The binder, a 118-residue nanobody, covers a surface of helices, strands and loops on the damage-inducible protein DinB from a Rhodothermaceae bacterium. The helices present histidines and aromatic rings, while the strands offer a mix of hydrophobic and polar side chains.

Target sequence: MSIDPLDLAFGDMEYEFAVTRKMLSRVPDDCFDWRPHDKSWTMGQLACHVVDLLWWGVITLEEDGIDMSQPWPKTEASTQAELMAKYEGNEKQLREVLDRTTMGTLEEPWTLSYGEQVFFTEPKWVVFRRFVISHVVHHRAQLSVYLRMNDVPLPGSYGPSADEN

Starting binder sequence: QVQLQESGGGLVQAGGSLRLSCAASAAISSFDVVGWYRQAPGKERAAAAAATNDGNTWAADSVKGRFTISRDNAKNTVYLQMNSLKPEDTAVYYCAAIDVFEFRPQYWGQGTQVTVSS

Predicted starting complex, target first:
Amino acid sequence: MSIDPLDLAFGDMEYEFAVTRKMLSRVPDDCFDWRPHDKSWTMGQLACHVVDLLWWGVITLEEDGIDMSQPWPKTEASTQAELMAKYEGNEKQLREVLDRTTMGTLEEPWTLSYGEQVFFTEPKWVVFRRFVISHVVHHRAQLSVYLRMNDVPLPGSYGPSADEN
Amino acid sequence: QVQLQESGGGLVQAGGSLRLSCAASAAISSFDVVGWYRQAPGKERAAAAAATNDGNTWAADSVKGRFTISRDNAKNTVYLQMNSLKPEDTAVYYCAAIDVFEFRPQYWGQGTQVTVSS
Repeated sequence: MSIDPLDLAFGDMEYEFAVTRKMLSRVPDDCFDWRPHDKSWTMGQLACHVVDLLWWGVITLEEDGIDMSQPWPKTEASTQAELMAKYEGNEKQLREVLDRTTMGTLEEPWTLSYGEQVFFTEPKWVVFRRFVISHVVHHRAQLSVYLRMNDVPLPGSYGPSADEN
Repeated sequence: QVQLQESGGGLVQAGGSLRLSCAASAAISSFDVVGWYRQAPGKERAAAAAATNDGNTWAADSVKGRFTISRDNAKNTVYLQMNSLKPEDTAVYYCAAIDVFEFRPQYWGQGTQVTVSS
């Protein structure tokens, strides 16, 4: 059996998003304003950012770039229920876009800019892999530390946690 | 968290000038973009002007030629020189700093009010 290029590039996505969903579902309502340090994001800011990364995935696949000088949606959840509702909406939208995404789409250029200032142009699959999937895992790992510091039981990620299999 | 603090806002007559300052608690050279956003009453917050770490600047069409952004890395300060002010420029002005890997401004100041009377 030959390896499908889409599975090779993105085959871990379902696993990573499933773990991310479990992690976000653990954020306690009374911890949204908590931060580990004055120079760090709050737990709420970090969790909302993780939710927004799925929406960036939609933009990566559906648009030809993003202009950071323009206003963009920002999740402003202040409860776990709000956070999870937004996550589920973004995940549903992302899955719908992925279902209609082709290899031709993934090879299309995508540009990050601020007005006329271009920062980079890369194929959509590079952007999605680097700035969506890997980025979710990166910030999810930060969130797991925040949760532990607040005595919240953690789900397993790449194996059991001290709290769960 | 990087702290950003704006100053220099106030009330000014149309045609006048103001200079806004934004002091940063960390080196502004560590951000890919620093900029000024504004939020007029009833409007979404929108970018007014920005400067990249490599020295390029950008300004929105509505303020181009009237607003000039500059940065002083030694003082960790970003400036917005606002000339030929119009009542339409009335807004709260926010300083912002951007890491491009986050695709949006990551740090905001608390804002400074600019009011331009006719």

Every structure and binding outcome here is computed, not measured. Residues are numbered sequentially along each chain, without an antibody numbering scheme. Each step makes one or more substitutions in the best design so far.

## Step 1: I98Y

Problem: Binder I98, in CDR3, rests against target Y114. In what direction, if any, would I98Y move predicted binding?

Solution: Downward. The variant cannot be placed on the target with confidence, so its contacts are unknown. A tyrosine ring may be too bulky for the space beside target Y114. The starting design stays.

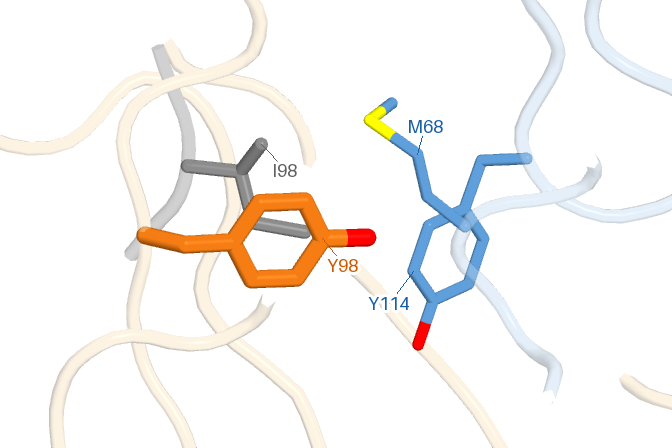
I98Y near target M68 and Y114, with the old side chain in gray, the new one in orange and target residues in blue. These views use one predicted model apiece and draw its polar contacts as dashes; some don't hold up in repeat predictions, and the text doesn't count them.

## Step 2: E102D

Problem: Binder E102, in CDR3, hydrogen-bonds to target H49, H135 and H139, all in helices. Which tag fits the prediction for E102D: better, worse or tie?

Solution: Worse. No reliable complex emerges. Aspartate keeps the negative charge but is one methylene shorter, which suggests that the carboxylate needs glutamate's reach to meet the histidines. The binder keeps E102.

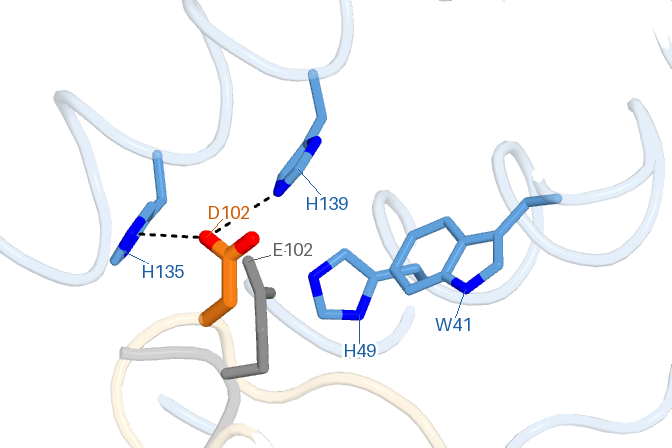
E102D with target W41, H49, H135 and H139.

## Step 3: E102Y+F103A

Problem: Binder E102 bonds to the target histidines, and its neighbour F103 lies against target W56, L112 and F131. Is E102Y+F103A predicted to bind more strongly than the best design so far?

Solution: No, more weakly. Its position on the target is uncertain. Losing either the carboxylate or the large hydrophobic side chain beside it could be responsible, and this step cannot separate them. Neither substitution is kept.

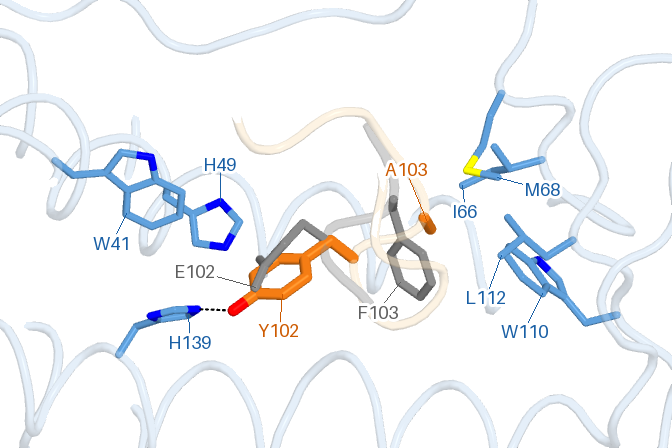
E102Y+F103A among target H49, I66, M68, L112 and H139.

## Step 4: V33I+E102V

Problem: Binder V33, in CDR1, touches target Y114 and F119, while binder E102 engages the histidines. Would you estimate that V33I+E102V improves, impairs or maintains binding?

Solution: It is predicted to impair binding. There is no dependable bound arrangement to inspect. Valine cannot make glutamate's side-chain hydrogen bonds, a plausible cause given step 2, though V33I may also contribute. The starting design remains.

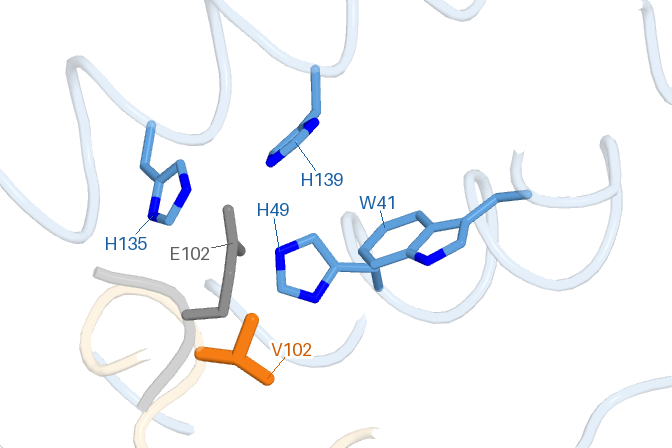
E102V with target W41, H49, H135 and H139.

## Step 5: T52F

Problem: Binder T52, in CDR2, sits against the target strand residues Q117 and F119. What does T52F do to the modelled interaction?

Solution: It tightens it greatly. Binder F52 keeps those contacts and also reaches target Y114, and binder D54 gains a hydrogen bond to target Q117. The phenyl ring probably covers this aromatic patch more fully than threonine can. T52F is carried forward.

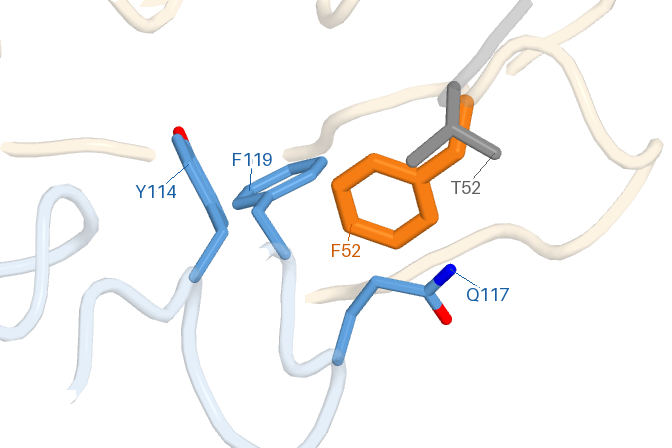
T52F with target Y114, Q117 and F119.

## Step 6: N56Y

Problem: Binder N56, in CDR2, hydrogen-bonds to target Q117. Which way, if at all, would N56Y move predicted binding?

Solution: Sharply downward. Binder Y56 leans on target Q117 without a hydrogen bond, and binder D54 loses its own bond to that residue, although binder W58 picks up contact with target G115. The glutamine's amide appears to prefer compact polar partners here. The binder keeps N56.

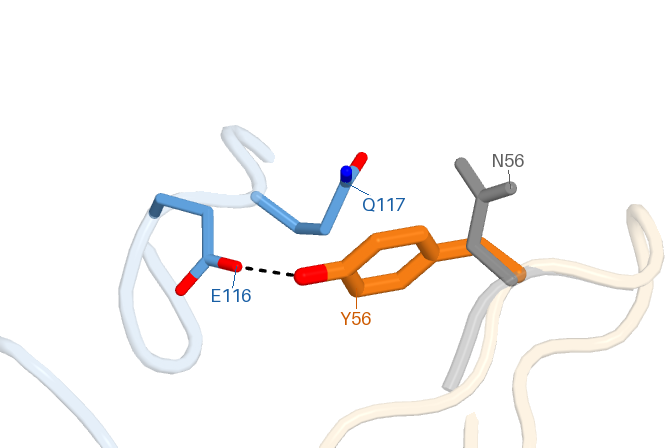
N56Y beside target E116 and Q117.

## Step 7: A50F

Problem: Binder A50, in CDR2, touches target Y114. Should the A50F variant be tagged better, worse or tie?

Solution: Worse, by a wide predicted margin. No trustworthy placement is found. Alanine's methyl group already reaches target Y114, so a phenyl ring probably has no room. The substitution is dropped.

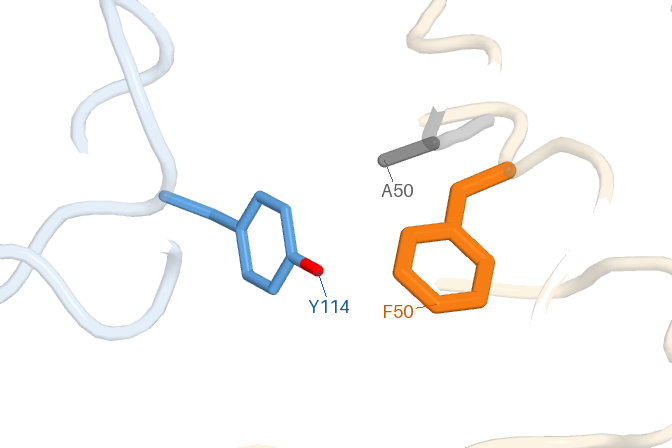
A50F next to target Y114.

## Step 8: F52W+F101S+Q106R

Problem: Binder F52 covers target Y114, Q117 and F119. In CDR3, F101 contacts target F131 and Q106 grazes target W41. Is F52W+F101S+Q106R a stronger predicted binder than the best design so far?

Solution: No, a much weaker one. Binder W52 keeps the same partners and R106 settles against target W41, but S101 only skims target F131 and H135. The framework gains hydrogen bonds to the target backbone, while binder D54 loses its bond to target Q117 and binder V100 leaves target L112. The larger indole may disturb CDR2, but no substitution can be singled out. All are discarded.

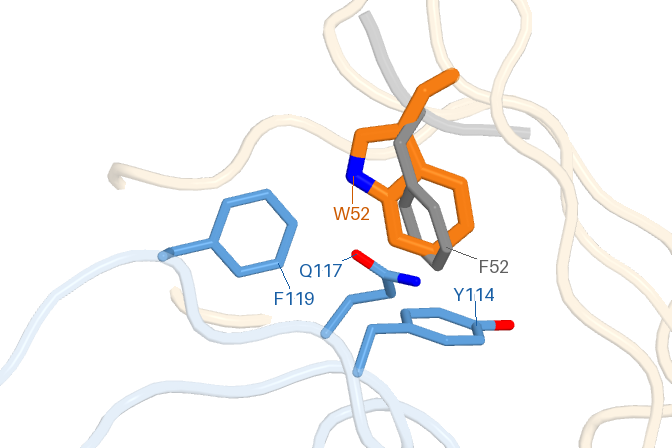
F52W with target Y114, Q117 and F119.

## Step 9: N56D+F103H

Problem: Binder N56 bonds to target Q117, and binder F103 nestles against target W56, L112 and F131. Is N56D+F103H expected to improve, impair or maintain binding?

Solution: It is expected to impair binding severely. Binder D56 hardly reaches target Q117. Binder H103 retains target W56 and F131 but not L112, and its backbone bonds to target H49, while binder E102 loses its bond to that histidine. A polar ring in a hydrophobic site and weaker pairing with target Q117 could each outweigh the contacts gained elsewhere. Neither substitution is kept.

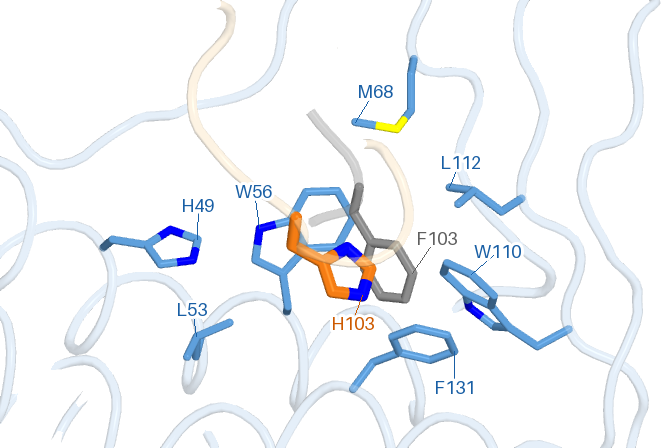
F103H among target H49, W56, M68, L112 and F131.

## Step 10: V100P+R104Y

Problem: In CDR3, binder V100 touches target L112 and F119. Binder R104 forms a salt bridge with target D52, lies against target W56 and hydrogen-bonds to the backbone of target P73. What does V100P+R104Y do to the modelled interaction?

Solution: It tightens it. Binder P100 contacts target M68 and F119. Binder Y104 lies against target D52, W56 and K74 and hydrogen-bonds to that tryptophan, so the salt bridge appears dispensable. Proline may stiffen the loop in a useful shape, or tyrosine may fit this surface better. Both are carried forward, with their separate effects unknown.

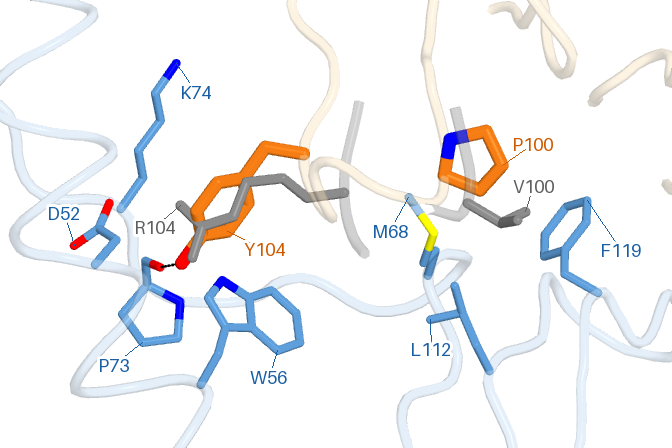
V100P+R104Y with target D52, W56, M68, K74, L112 and F119.

## Step 11: I98V+F101Y+P105V

Problem: In CDR3, binder I98 now only brushes target M68 and Y114, F101 rests on target F120 and F131, and P105 has no lasting contact. In what direction, if any, would I98V+F101Y+P105V move predicted binding?

Solution: Upward. Binder V98 grazes target M68, Y101 adds target F119 to its partners, and V105 meets target W72. Binder Y104 also gains target W41, while binder Q1 loses hydrogen bonds to target R35 and D38. Broader hydrophobic contact along CDR3 may explain the gain, though no substitution is isolated. The whole set is carried forward.

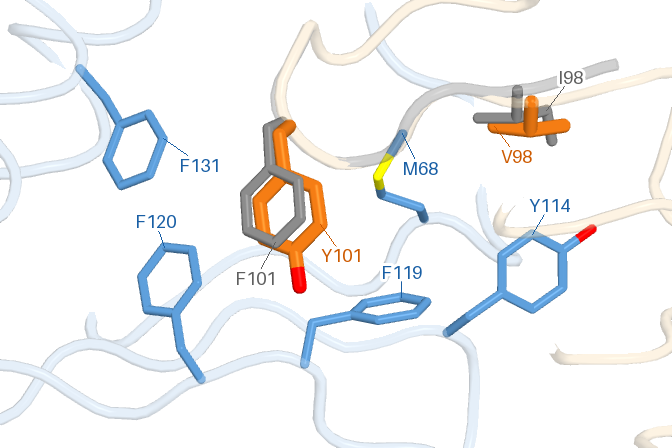
I98V+F101Y with target M68, Y114, F119, F120 and F131.

## Step 12: D54S+V105W

Problem: Binder D54, in CDR2, hydrogen-bonds to target Q117, and binder V105 touches target W72. Which tag suits the prediction for D54S+V105W: better, worse or tie?

Solution: Worse, and greatly so. Binder S54 makes no stable contact, and W105, despite its size, scarcely meets target W72. Serine may be too short to reach target Q117, and tryptophan too large for valine's niche. Contacts gained elsewhere do not compensate, and the pair is dropped.

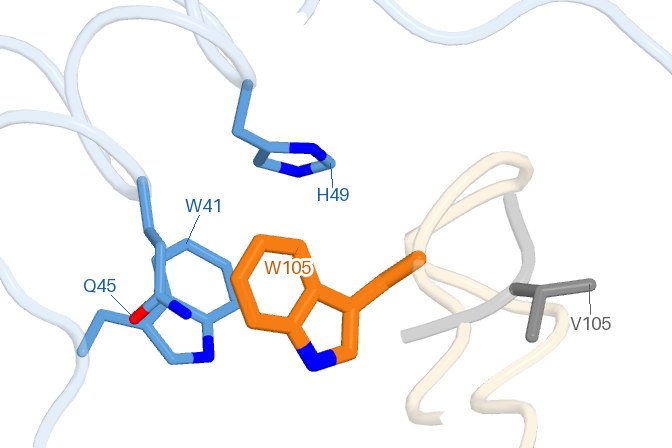
V105W near target W41, Q45 and H49, with the old binder overlaid on the new pose.

## Step 13: E102Y+F103G

Problem: Binder E102 bonds to target H49, H135 and H139. Binder F103 contacts target W56, M68, L112 and F131, and its backbone bonds to target W72. Is E102Y+F103G predicted to bind more strongly than the best design so far?

Solution: No, far more weakly. The binder shifts, with Y102 lying against target F131 and H135 and G103 making only glancing contacts. Even binder D54 and N56 lose their bonds to target Q117, suggesting that this part of CDR3 helps position the whole nanobody. Neither substitution is kept.

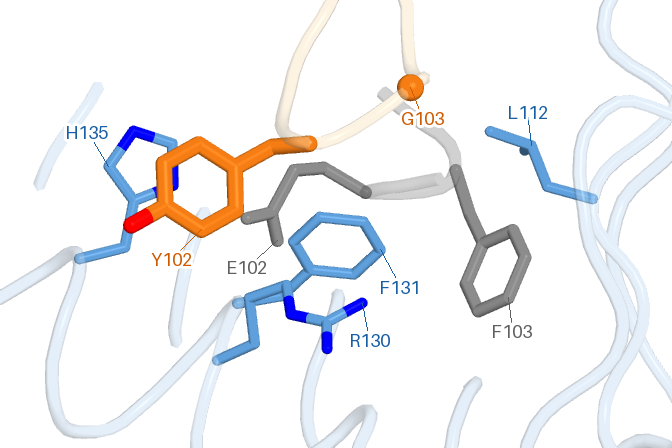
E102Y+F103G near target L112, R130, F131 and H135, with the old binder overlaid on the new pose.

## Step 14: Y101K+F103L

Problem: Binder Y101 rests on target F119, F120 and F131, and binder F103 sits among target W56, M68, L112 and F131. Would you estimate that Y101K+F103L improves, impairs or maintains binding?

Solution: It is predicted to improve binding. Binder L103 fits against target W56, I66, M68 and W72, preserving the backbone bond to W72, and binder Y104 regains target K74. Binder K101 only skims target W56, F131 and H135, so its contacts do not explain the gain. Leucine may suit the hydrophobic site's shape, but it is not tested alone. Both are carried forward.

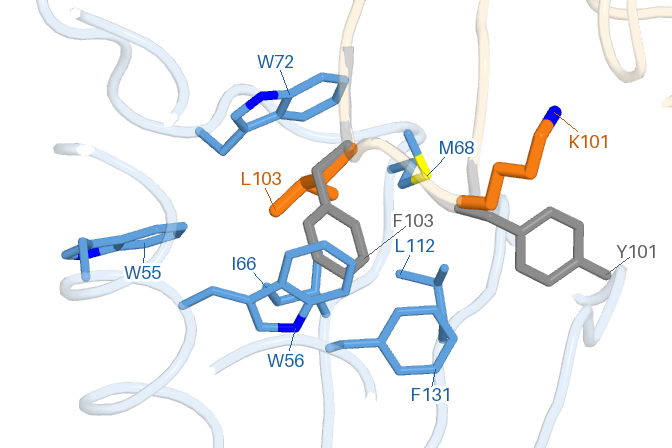
Y101K+F103L among target W56, I66, M68, W72, L112 and F131.

## Step 15: Y104M

Problem: Binder Y104 lies against the target loop residues W41 and K74. What does Y104M do to the modelled interaction?

Solution: Nothing notable; the interaction holds. Binder M104 keeps target W41 and loses K74, which suggests that a flexible hydrophobic side chain can stand in for the ring. With no clear gain, the binder keeps Y104.

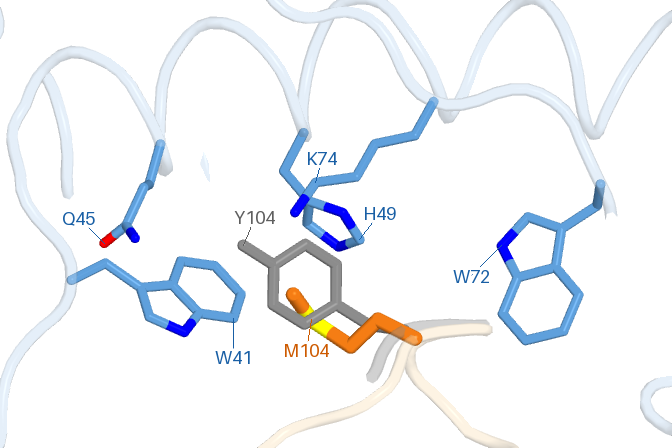
Y104M with target W41, Q45, H49, W72 and K74.

## The resulting design

The best design overall comes from step 14 and carries T52F+I98V+V100P+F101K+F103L+R104Y+P105V. It is predicted to bind far better than the start, and its interface is modelled with confidence.

Final binder sequence: QVQLQESGGGLVQAGGSLRLSCAASAAISSFDVVGWYRQAPGKERAAAAAAFNDGNTWAADSVKGRFTISRDNAKNTVYLQMNSLKPEDTAVYYCAAVDPKELYVQYWGQGTQVTVSS

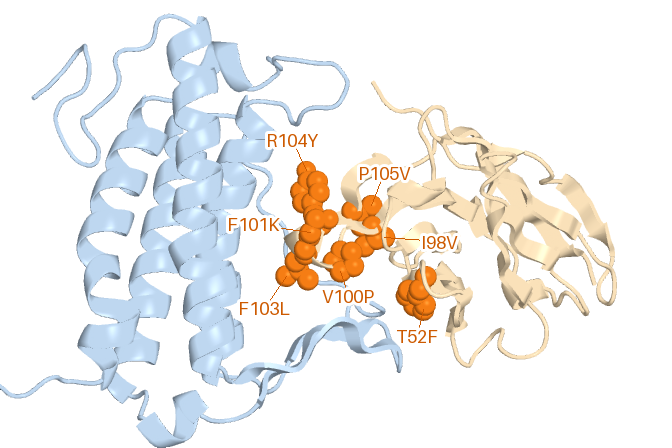
The final complex, with the target in pale blue, the binder in pale orange and side chains that differ from the start as orange spheres.

## What this target wants from a binder

The predictions favor glutamate at binder position 102, reaching target H49, H135 and H139. Every variant that replaces it fares worse, even with aspartate. At binder position 103 they favor a sizeable hydrophobic side chain, leucine or phenylalanine, against target W56 and M68. Variants with alanine, glycine or histidine there lose ground, though each carries another substitution too.

Over target Y114, Q117 and F119, they favor phenylalanine at binder position 52, the only gain traced to a single substitution. Binder V33, Y37, A50 and W58 also gather around target Y114, while the short polar side chains of binder D54 and N56 hydrogen-bond to target Q117.

The rest of CDR3 appears more adaptable. Proline at 100 and valines at 98 and 105 belong to favored combinations, position 101 need not be aromatic, and position 104 accepts tyrosine or methionine. The predictions argue against aromatic bulk at binder positions 50, 56 and 98, possibly also at 105, and against giving up the hydrogen bonds to the target's histidines or Q117.